The target was a bacterial PaaI family thioesterase.

Target sequence: MTKNLLDMMRNRSDQTILRTLGIEIEAAEPERVVLSMQVDERHHQYTGLLHGGVSVVLAETAASIGAALNTDLSRYTPVGVEINANHLRSVTGGRVTAEAKPVYKGRQITVWAIEIRDERERLVCISRCTLAFKPGSALAPEA

Starting minibinder sequence: DNPSMMVVIILQTAYFNGKKDKKAGIALAKEAKAVDKPAAIRMLKKGVKKSKARGKTEEAKYYEMFLKAVQ

Structure prediction before any mutation:
């Protein structure tokens, strides 16, 4: 009948960009979200490096999950407001891991910091993402 | 641990599966009711209104069907 929340989130992700990019949910808690992704040609820019924009997708996804875990989704929908990123290390392959932690948890906004690391735990990208809690149910995702 | 996240995921799954098998969709909607009935009803009512406002008539029909099953 009811599975644990993490398994439910993994099953739901098959209908999202997470499937498209091969993003896996490793942990999903109110204070910590961890995503991972095996880097391959789907993620490359012209010269074969991990596209910085794909790192931003990973960071925003982690922050968005974190925001959702900290609100009543029957009454509020987290929506992205701003994201910034610094790309610190080139990657061509291997698994990258994004860890998101809250910097601020307010009633109207939340701010999350995301660090993306390679298999040697070196920083690939650092990011900060701001989300707002828009009134309304999260069930109907299209605007 | 987070009832509203569970309810959202279950209802989204009910819609996707219900398009293939209406009974499976209704069963999942009832599982969402078992988790948090007020949240499920609130979400489905808003889902019907939002889907209609966006011209998504088929989606609205499924949410209406689920709403009847959970009330």
């Amino acid at each position: 009948m009811t599975k644990n929340l993490l398994d439910m989130m993994r099953n739901r992700s098959d209908q999202t960009i997470l499937r498209t990019l091969g993003i896996e949910i490793e942990a999903a808690e109110p204070e910590r979200v961890v995503l991972s992704m095996q880097v391959d040609e789907r993620h490359h820019q012209y010269t074969g490096l991990l596209h910085g924009g794909v790192s931003v997708v990973l960071a925003e996804t982690a922050a968005s999950i974190g925001a959702a875990l900290n609100t009543d989704l029957s009454r509020y929908t987290p929506v992205g407001v701003e994201i910034n990123a610094n790309h610190l290390r080139s990657v061509t392959g291997g698994r990258v891991t994004a860890e998101a932690k809250p910097v601020y948890k307010g009633r109207q906004i939340t701010v999350w910091a995301i660090e993306i690391r390679d298999e040697r735990e070196r920083l690939v990208c650092i990011s900060r993402c701001t989300l707002a809690f828009k009134p309304g149910s999260a069930l109907a995702p299209e605007a | 641990d987070n009832p509203s996240m569970m309810v959202v995921i279950i209802l989204q799954t009910a819609y996707f599966n219900g398009k293939k098998d209406k009974k499976a969709g209704i069963a999942l909607a009832k599982e969402a009711k078992a988790v948090d009935k007020p949240a499920a009803i609130r979400m489905l009512k808003k889902g019907v209104k939002k889907s209609k406002a966006r011209g998504k008539t088929e989606e609205a029909k499924y949410y209406e069907m689920f709403l009847k099953a959970v009330q």

All structures and outcomes were computed rather than measured, with the effect of each swap inferred from the predicted interface.

## Round 1: position 16

Swapping F to D at binder position 16 looked like an improvement in predicted binding. The phenylalanine had only grazed target R12 and Q15, whereas the aspartate formed a salt bridge with R12, the likely source of the gain. New contacts elsewhere included a salt bridge between binder R42 and target D72. This variant became the parent, the best design so far and the basis for further swaps.

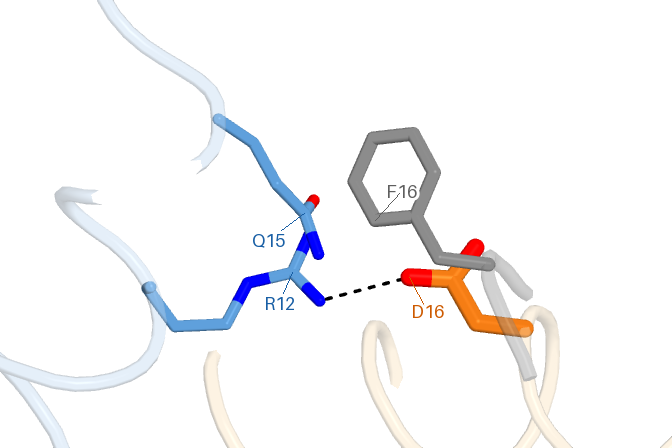
F to D at position 16 beside target R12 and Q15, with the old side chain gray, the new one orange and target residues blue. Each close-up shows one of several predicted models, with close polar atoms joined by dashes; the description keeps to bonds found in a majority of the models.

## Round 2: position 16

With D to Y at position 16, the design was predicted to bind far worse than the parent. No reliable pose emerged. Tyrosine cannot form a salt bridge with target R12, although the original phenylalanine had kept a pose without one, so charge was probably only part of the explanation.

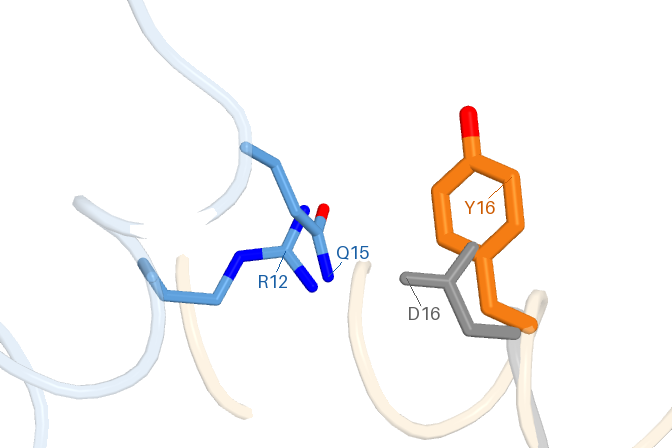
D to Y at position 16, overlaid on the parent's pose, with target R12 and Q15.

## Round 3: position 5

The binding prediction for M to K at position 5 was a large loss. The methionine had nestled among target L5, M9, A68, L69 and L73, and the variant could not be placed with confidence. Burying a charge in so nonpolar a patch was presumably too costly.

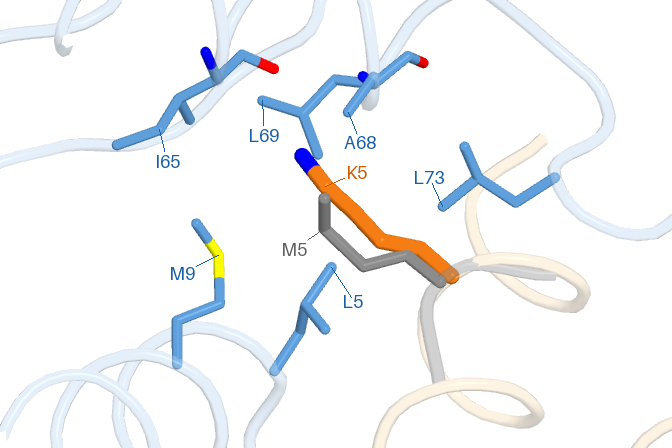
M to K at position 5, overlaid on the parent's pose, with target L5, M9, I65, A68, L69 and L73.

## Round 4: position 9

Predicted affinity after I to L at position 9 showed no real departure from the parent. Both side chains lay against target M8, M9 and R12, suggesting that the site accepted either branching pattern in a hydrophobic residue of this size. The isoleucine was retained.

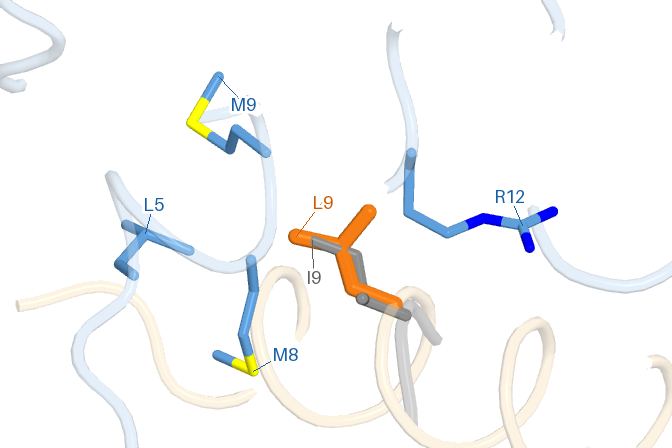
I to L at position 9, with target L5, M8, M9 and R12.

## Round 5: position 12

What Q to Y at position 12 did to modelled binding was reduce it sharply. The binder's glutamine had rested against target R12 and hydrogen bonded to it, whereas the variant had no dependable pose. A rigid ring may have been unable to reproduce that geometry.

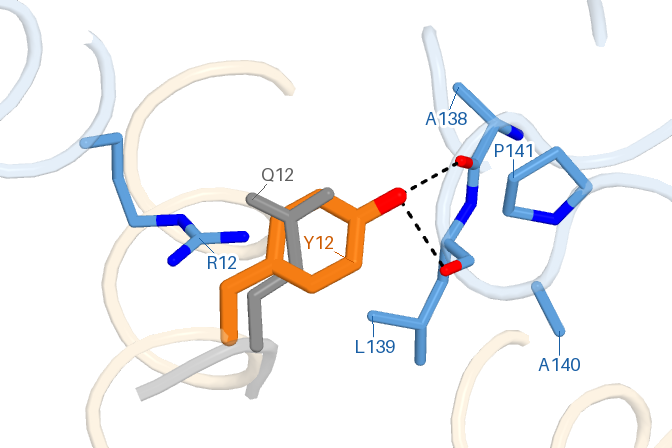
Q to Y at position 12, with target R12, A138, L139, A140 and P141.

## Round 6: position 12

The predicted effect of Q to K at position 12 was strongly detrimental. Again the binder's placement was uncertain. Lysine cannot accept a hydrogen bond from target R12 and would probably repel it, so both swaps here pointed to a preference for the glutamine amide.

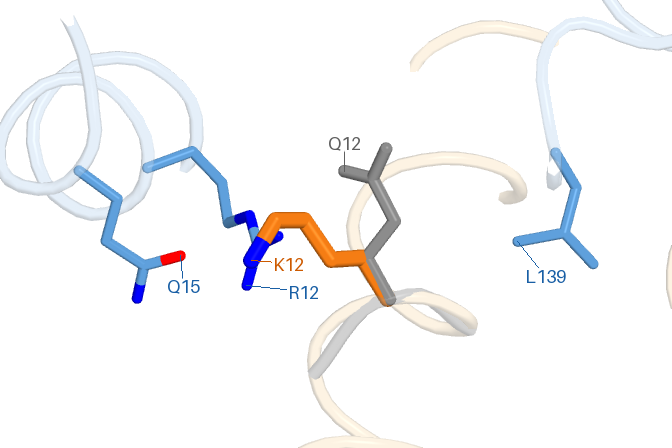
Q to K at position 12, overlaid on the parent's pose, with target R12, Q15 and L139.

## Round 7: position 8

Swapping V to D at position 8 looked like a large step backward in predicted binding. The valine had met target L73 and A138, and no convincing complex formed with aspartate. Those nonpolar neighbors probably offered a carboxylate nothing in return for the water it would shed.

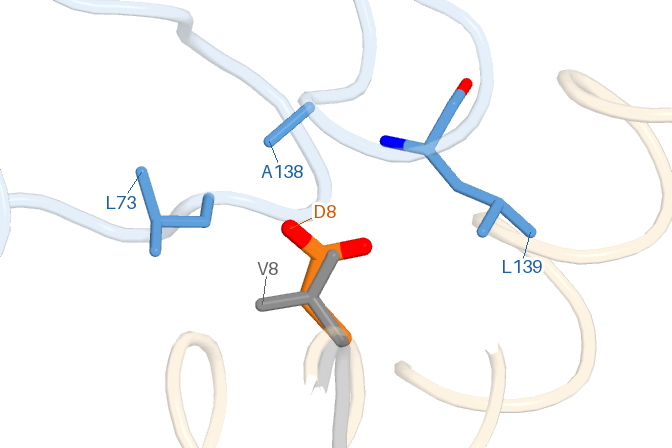
V to D at position 8, overlaid on the parent's pose, with target L73, A138 and L139.

## Round 8: positions 4 and 5

With S to M at position 4 and M to F at position 5, the design was predicted to bind far worse. The serine had hydrogen bonded to the backbone of target T71 and L73, while the parent's methionine occupied the adjoining hydrophobic patch. Crowding could explain the lack of a reliable pose, but the swaps' contributions could not be separated.

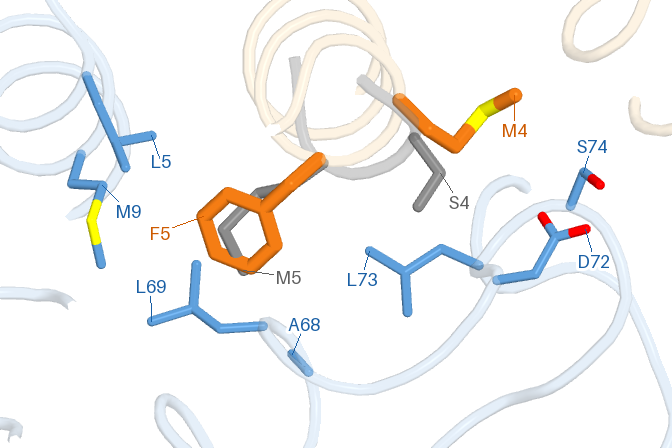
S to M at position 4 and M to F at position 5, with target L5, M9, A68, L69 and D72 to S74.

## Round 9: positions 9 and 16

The binding prediction for I to T at position 9 with D to N at position 16 was a heavy loss. Threonine offered less nonpolar surface to target M8 and M9, and asparagine lacked the charge that had paired with target R12. Either or both could explain why the pose became uncertain.

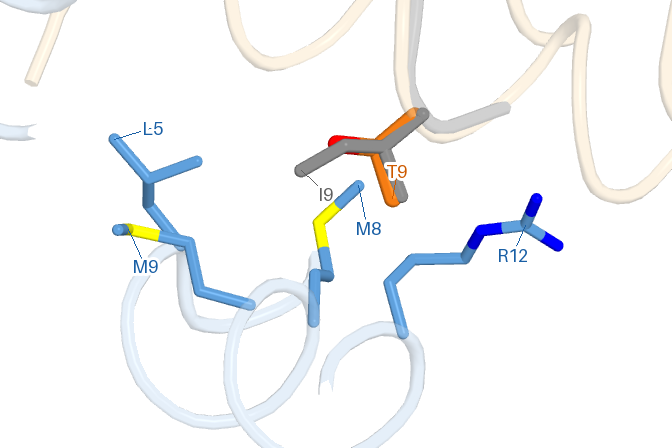
I to T at position 9, overlaid on the parent's pose, with target L5, M8, M9 and R12.

## Round 10: positions 1 and 63

Predicted affinity after D to L at position 1 and Y to F at position 63 declined from the parent. The aspartate had only brushed target L5. Leucine settled against target L5 and M9 while binder M5 lost both, suggesting competition for one patch. Either ring at position 63 contacted target L139, though a cost from losing the hydroxyl could not be excluded.

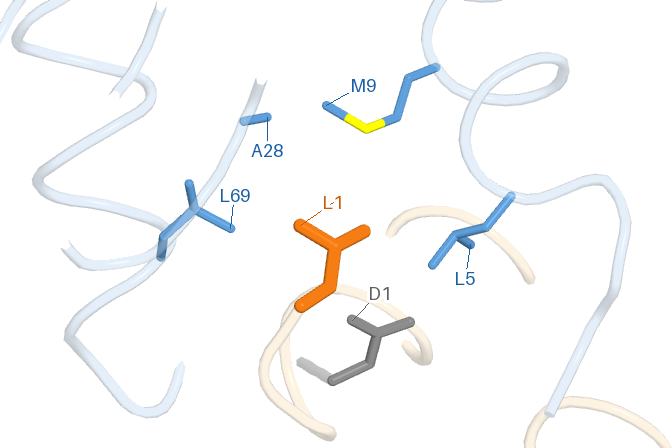
D to L at position 1, with target L5, M9, A28 and L69.

## Round 11: position 13

What T to L at position 13 did to modelled binding was reduce it greatly. The variant had no trustworthy pose, which the threonine's marginal contact with target R12 did little to explain. A larger nonpolar group may have been a poor neighbor for the arginine.

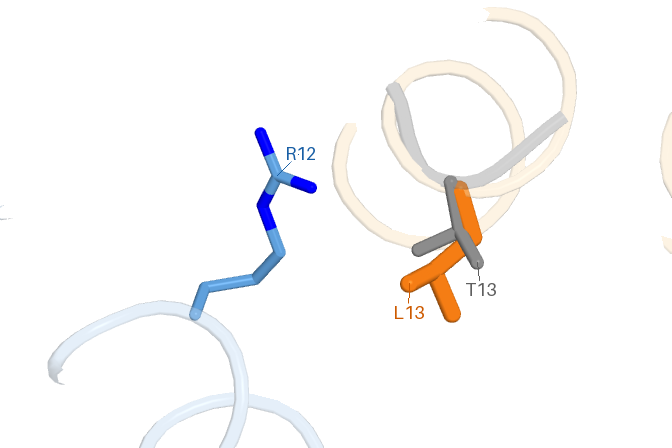
T to L at position 13, overlaid on the parent's pose, with target R12.

## Round 12: positions 1 and 13

The predicted effect of D to S at position 1 with T to D at position 13 was favorable. Binder D13 turned a glancing contact with target R12 into a salt bridge, while position 1 went from brushing target L5 to having no steady partner. The charge pairing was a plausible cause, but neither swap was tested alone. Both entered the parent.

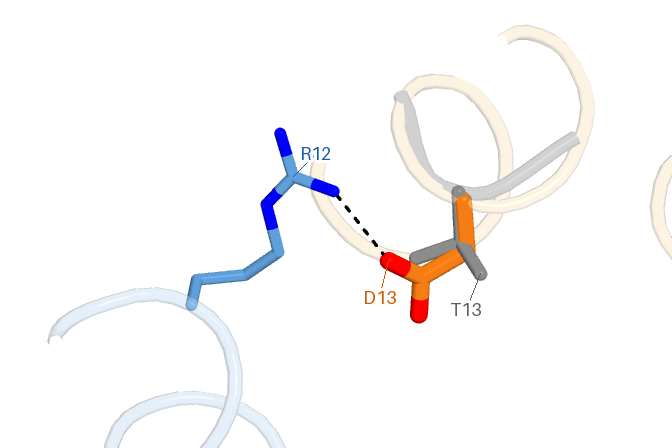
T to D at position 13, with target R12.

## Round 13: position 2

With N to P at position 2, the design was predicted to bind better. The asparagine's hydrogen bond to the backbone of target T71 gave way to proline packing against target P30, and binder S1 gained backbone-to-backbone hydrogen bonds with target A68, L69 and T71. Proline often suits the start of a helix and may have held the terminus in place. The swap was carried forward.

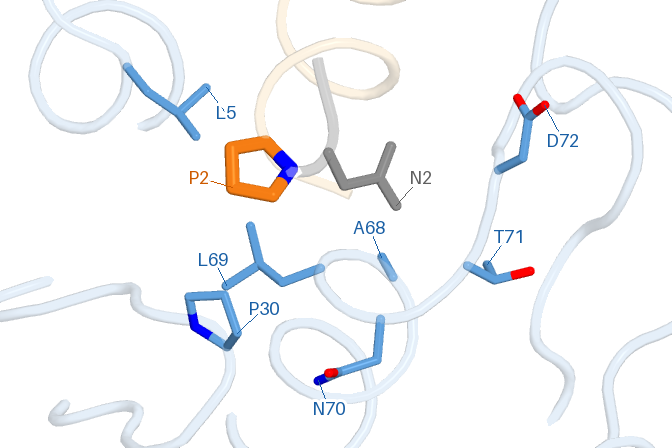
N to P at position 2, with target L5, P30 and A68 to D72.

## Round 14: position 42

The binding prediction for R to D at position 42 was a loss. Despite lying near the positive target R75, the arginine had formed a salt bridge with target D72 and a hydrogen bond with S74. Aspartate scarcely reached S74, so the lost interactions apparently outweighed any relief from repulsion.

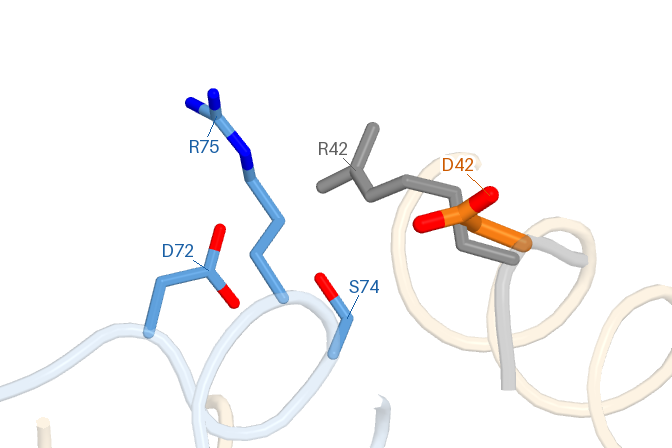
R to D at position 42, with target D72, S74 and R75.

## Round 15: positions 44 and 56

Predicted affinity after L to F at position 44 and K to H at position 56 fell steeply from the parent. Position 44 lost a faint contact with target L139, position 56 had no steady partner before or after, and binder V8 parted from target A138. These small changes did not explain so large a decline.

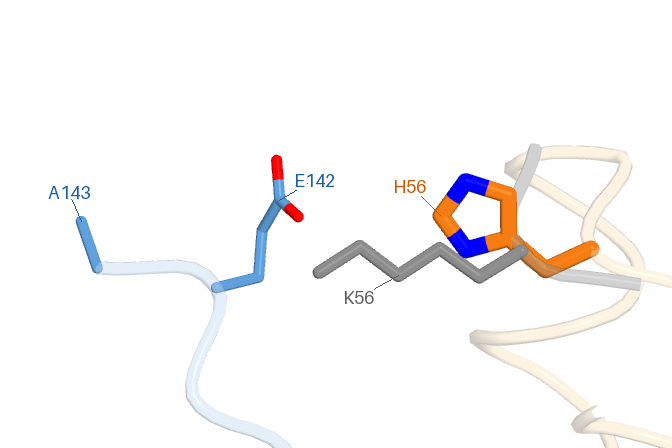
K to H at position 56, with target E142 and A143.

## Round 16: position 43

What M to E at position 43 did to modelled binding was reduce it severely. The methionine had spanned target L73, S74 and L139, and the variant could not be confidently positioned. A charged group was probably ill suited to lying against these leucines.

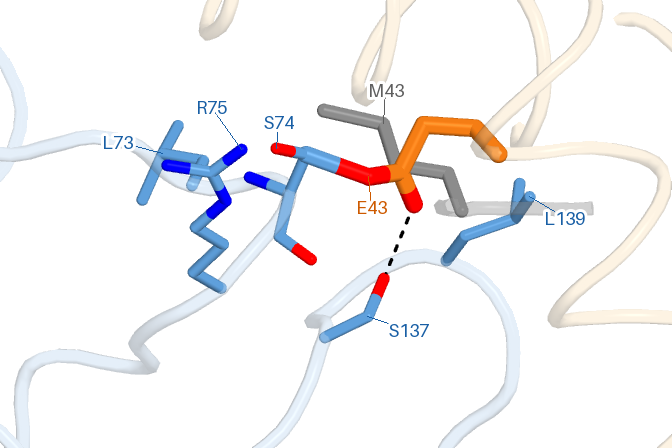
M to E at position 43, with target L73, S74, R75, S137 and L139.

## Round 17: position 46

The predicted effect of K to A at position 46 was favorable. The lysine had leaned on target S137, which alanine hardly reached, and binder V8 lost contact with target A138. The contacts offered no clear reason for the gain, and the variant became the parent.

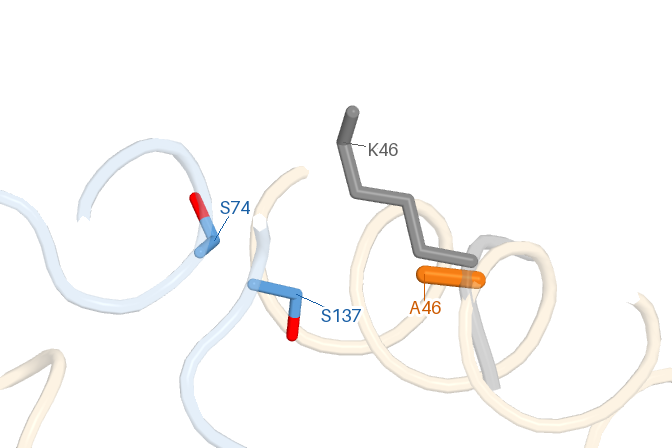
K to A at position 46, with target S74 and S137.

## Round 18: position 4

Swapping S to E at position 4 looked like a major setback for predicted binding. The serine's hydrogen bonds to the backbone of target T71 and L73 disappeared, and glutamate sat near the negative target D72. Binder R42 also lost its salt bridge to D72, and binder S1 and Q12 lost hydrogen bonds. Repulsion and bulk probably shifted the interface, and new contacts elsewhere did not compensate.

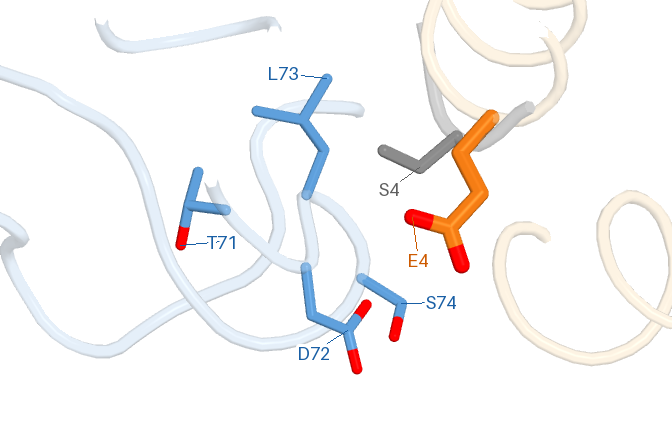
S to E at position 4, with target T71, D72, L73 and S74.

## Round 19: position 4

With S to G at position 4, the design was predicted to bind worse. Glycine only grazed target L73 and lacked the serine's hydrogen bonds to that loop. Because it added neither bulk nor charge, the result suggested that the hydroxyl itself mattered, although glycine can also loosen a helix.

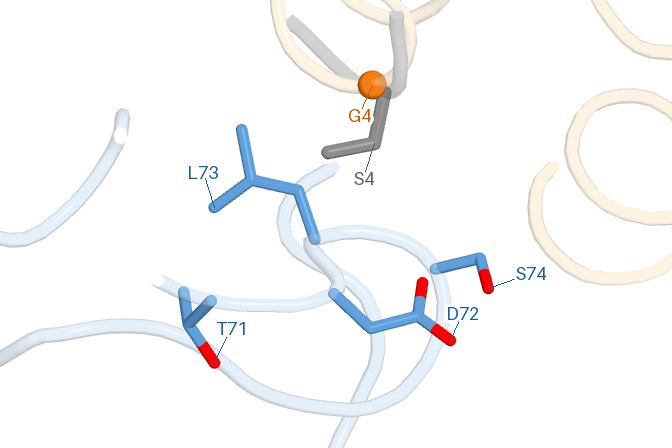
S to G at position 4, with target T71, D72, L73 and S74.

## What the predictions favored

The best design arose in round 17 and was predicted to bind far better than the start. It carried D to S at position 1, N to P at position 2, T to D at position 13, F to D at position 16 and K to A at position 46.

Final sequence: SPPSMMVVIILQDAYDNGKKDKKAGIALAKEAKAVDKPAAIRMLKAGVKKSKARGKTEEAKYYEMFLKAVQ

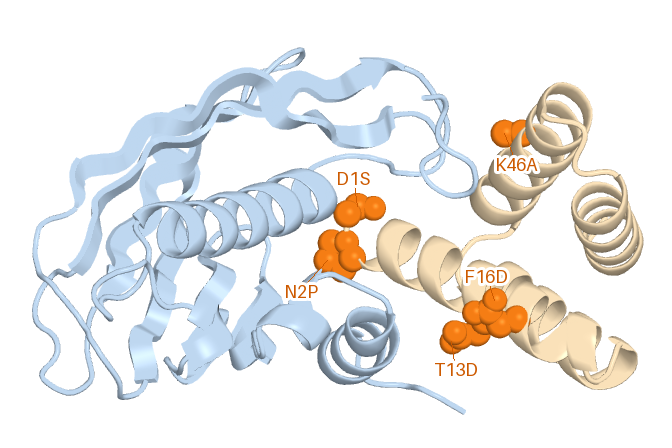
The final complex, with the target pale blue, the binder pale orange and side chains that differ from the start as orange spheres.

The predictions favored a hydrophobic center, with binder M5, V8, I9 and M43 covering target L5, M8, M9, L69, L73 and L139. Leucine served about equally at position 9. Around this center, they favored aspartates at binder positions 13 and 16 and glutamine at 12 to engage target R12, together with serine at 4 and arginine at 42 for the target loop from T71 to S74. Proline at binder position 2 and alanine at 46 were also preferred.

They disfavored charged replacements at binder positions 5, 8 and 43, tyrosine or lysine at 12, leucine at 13, aromatic rings at 16, acidic residues at 4 or 42 near target D72, and glycine at 4.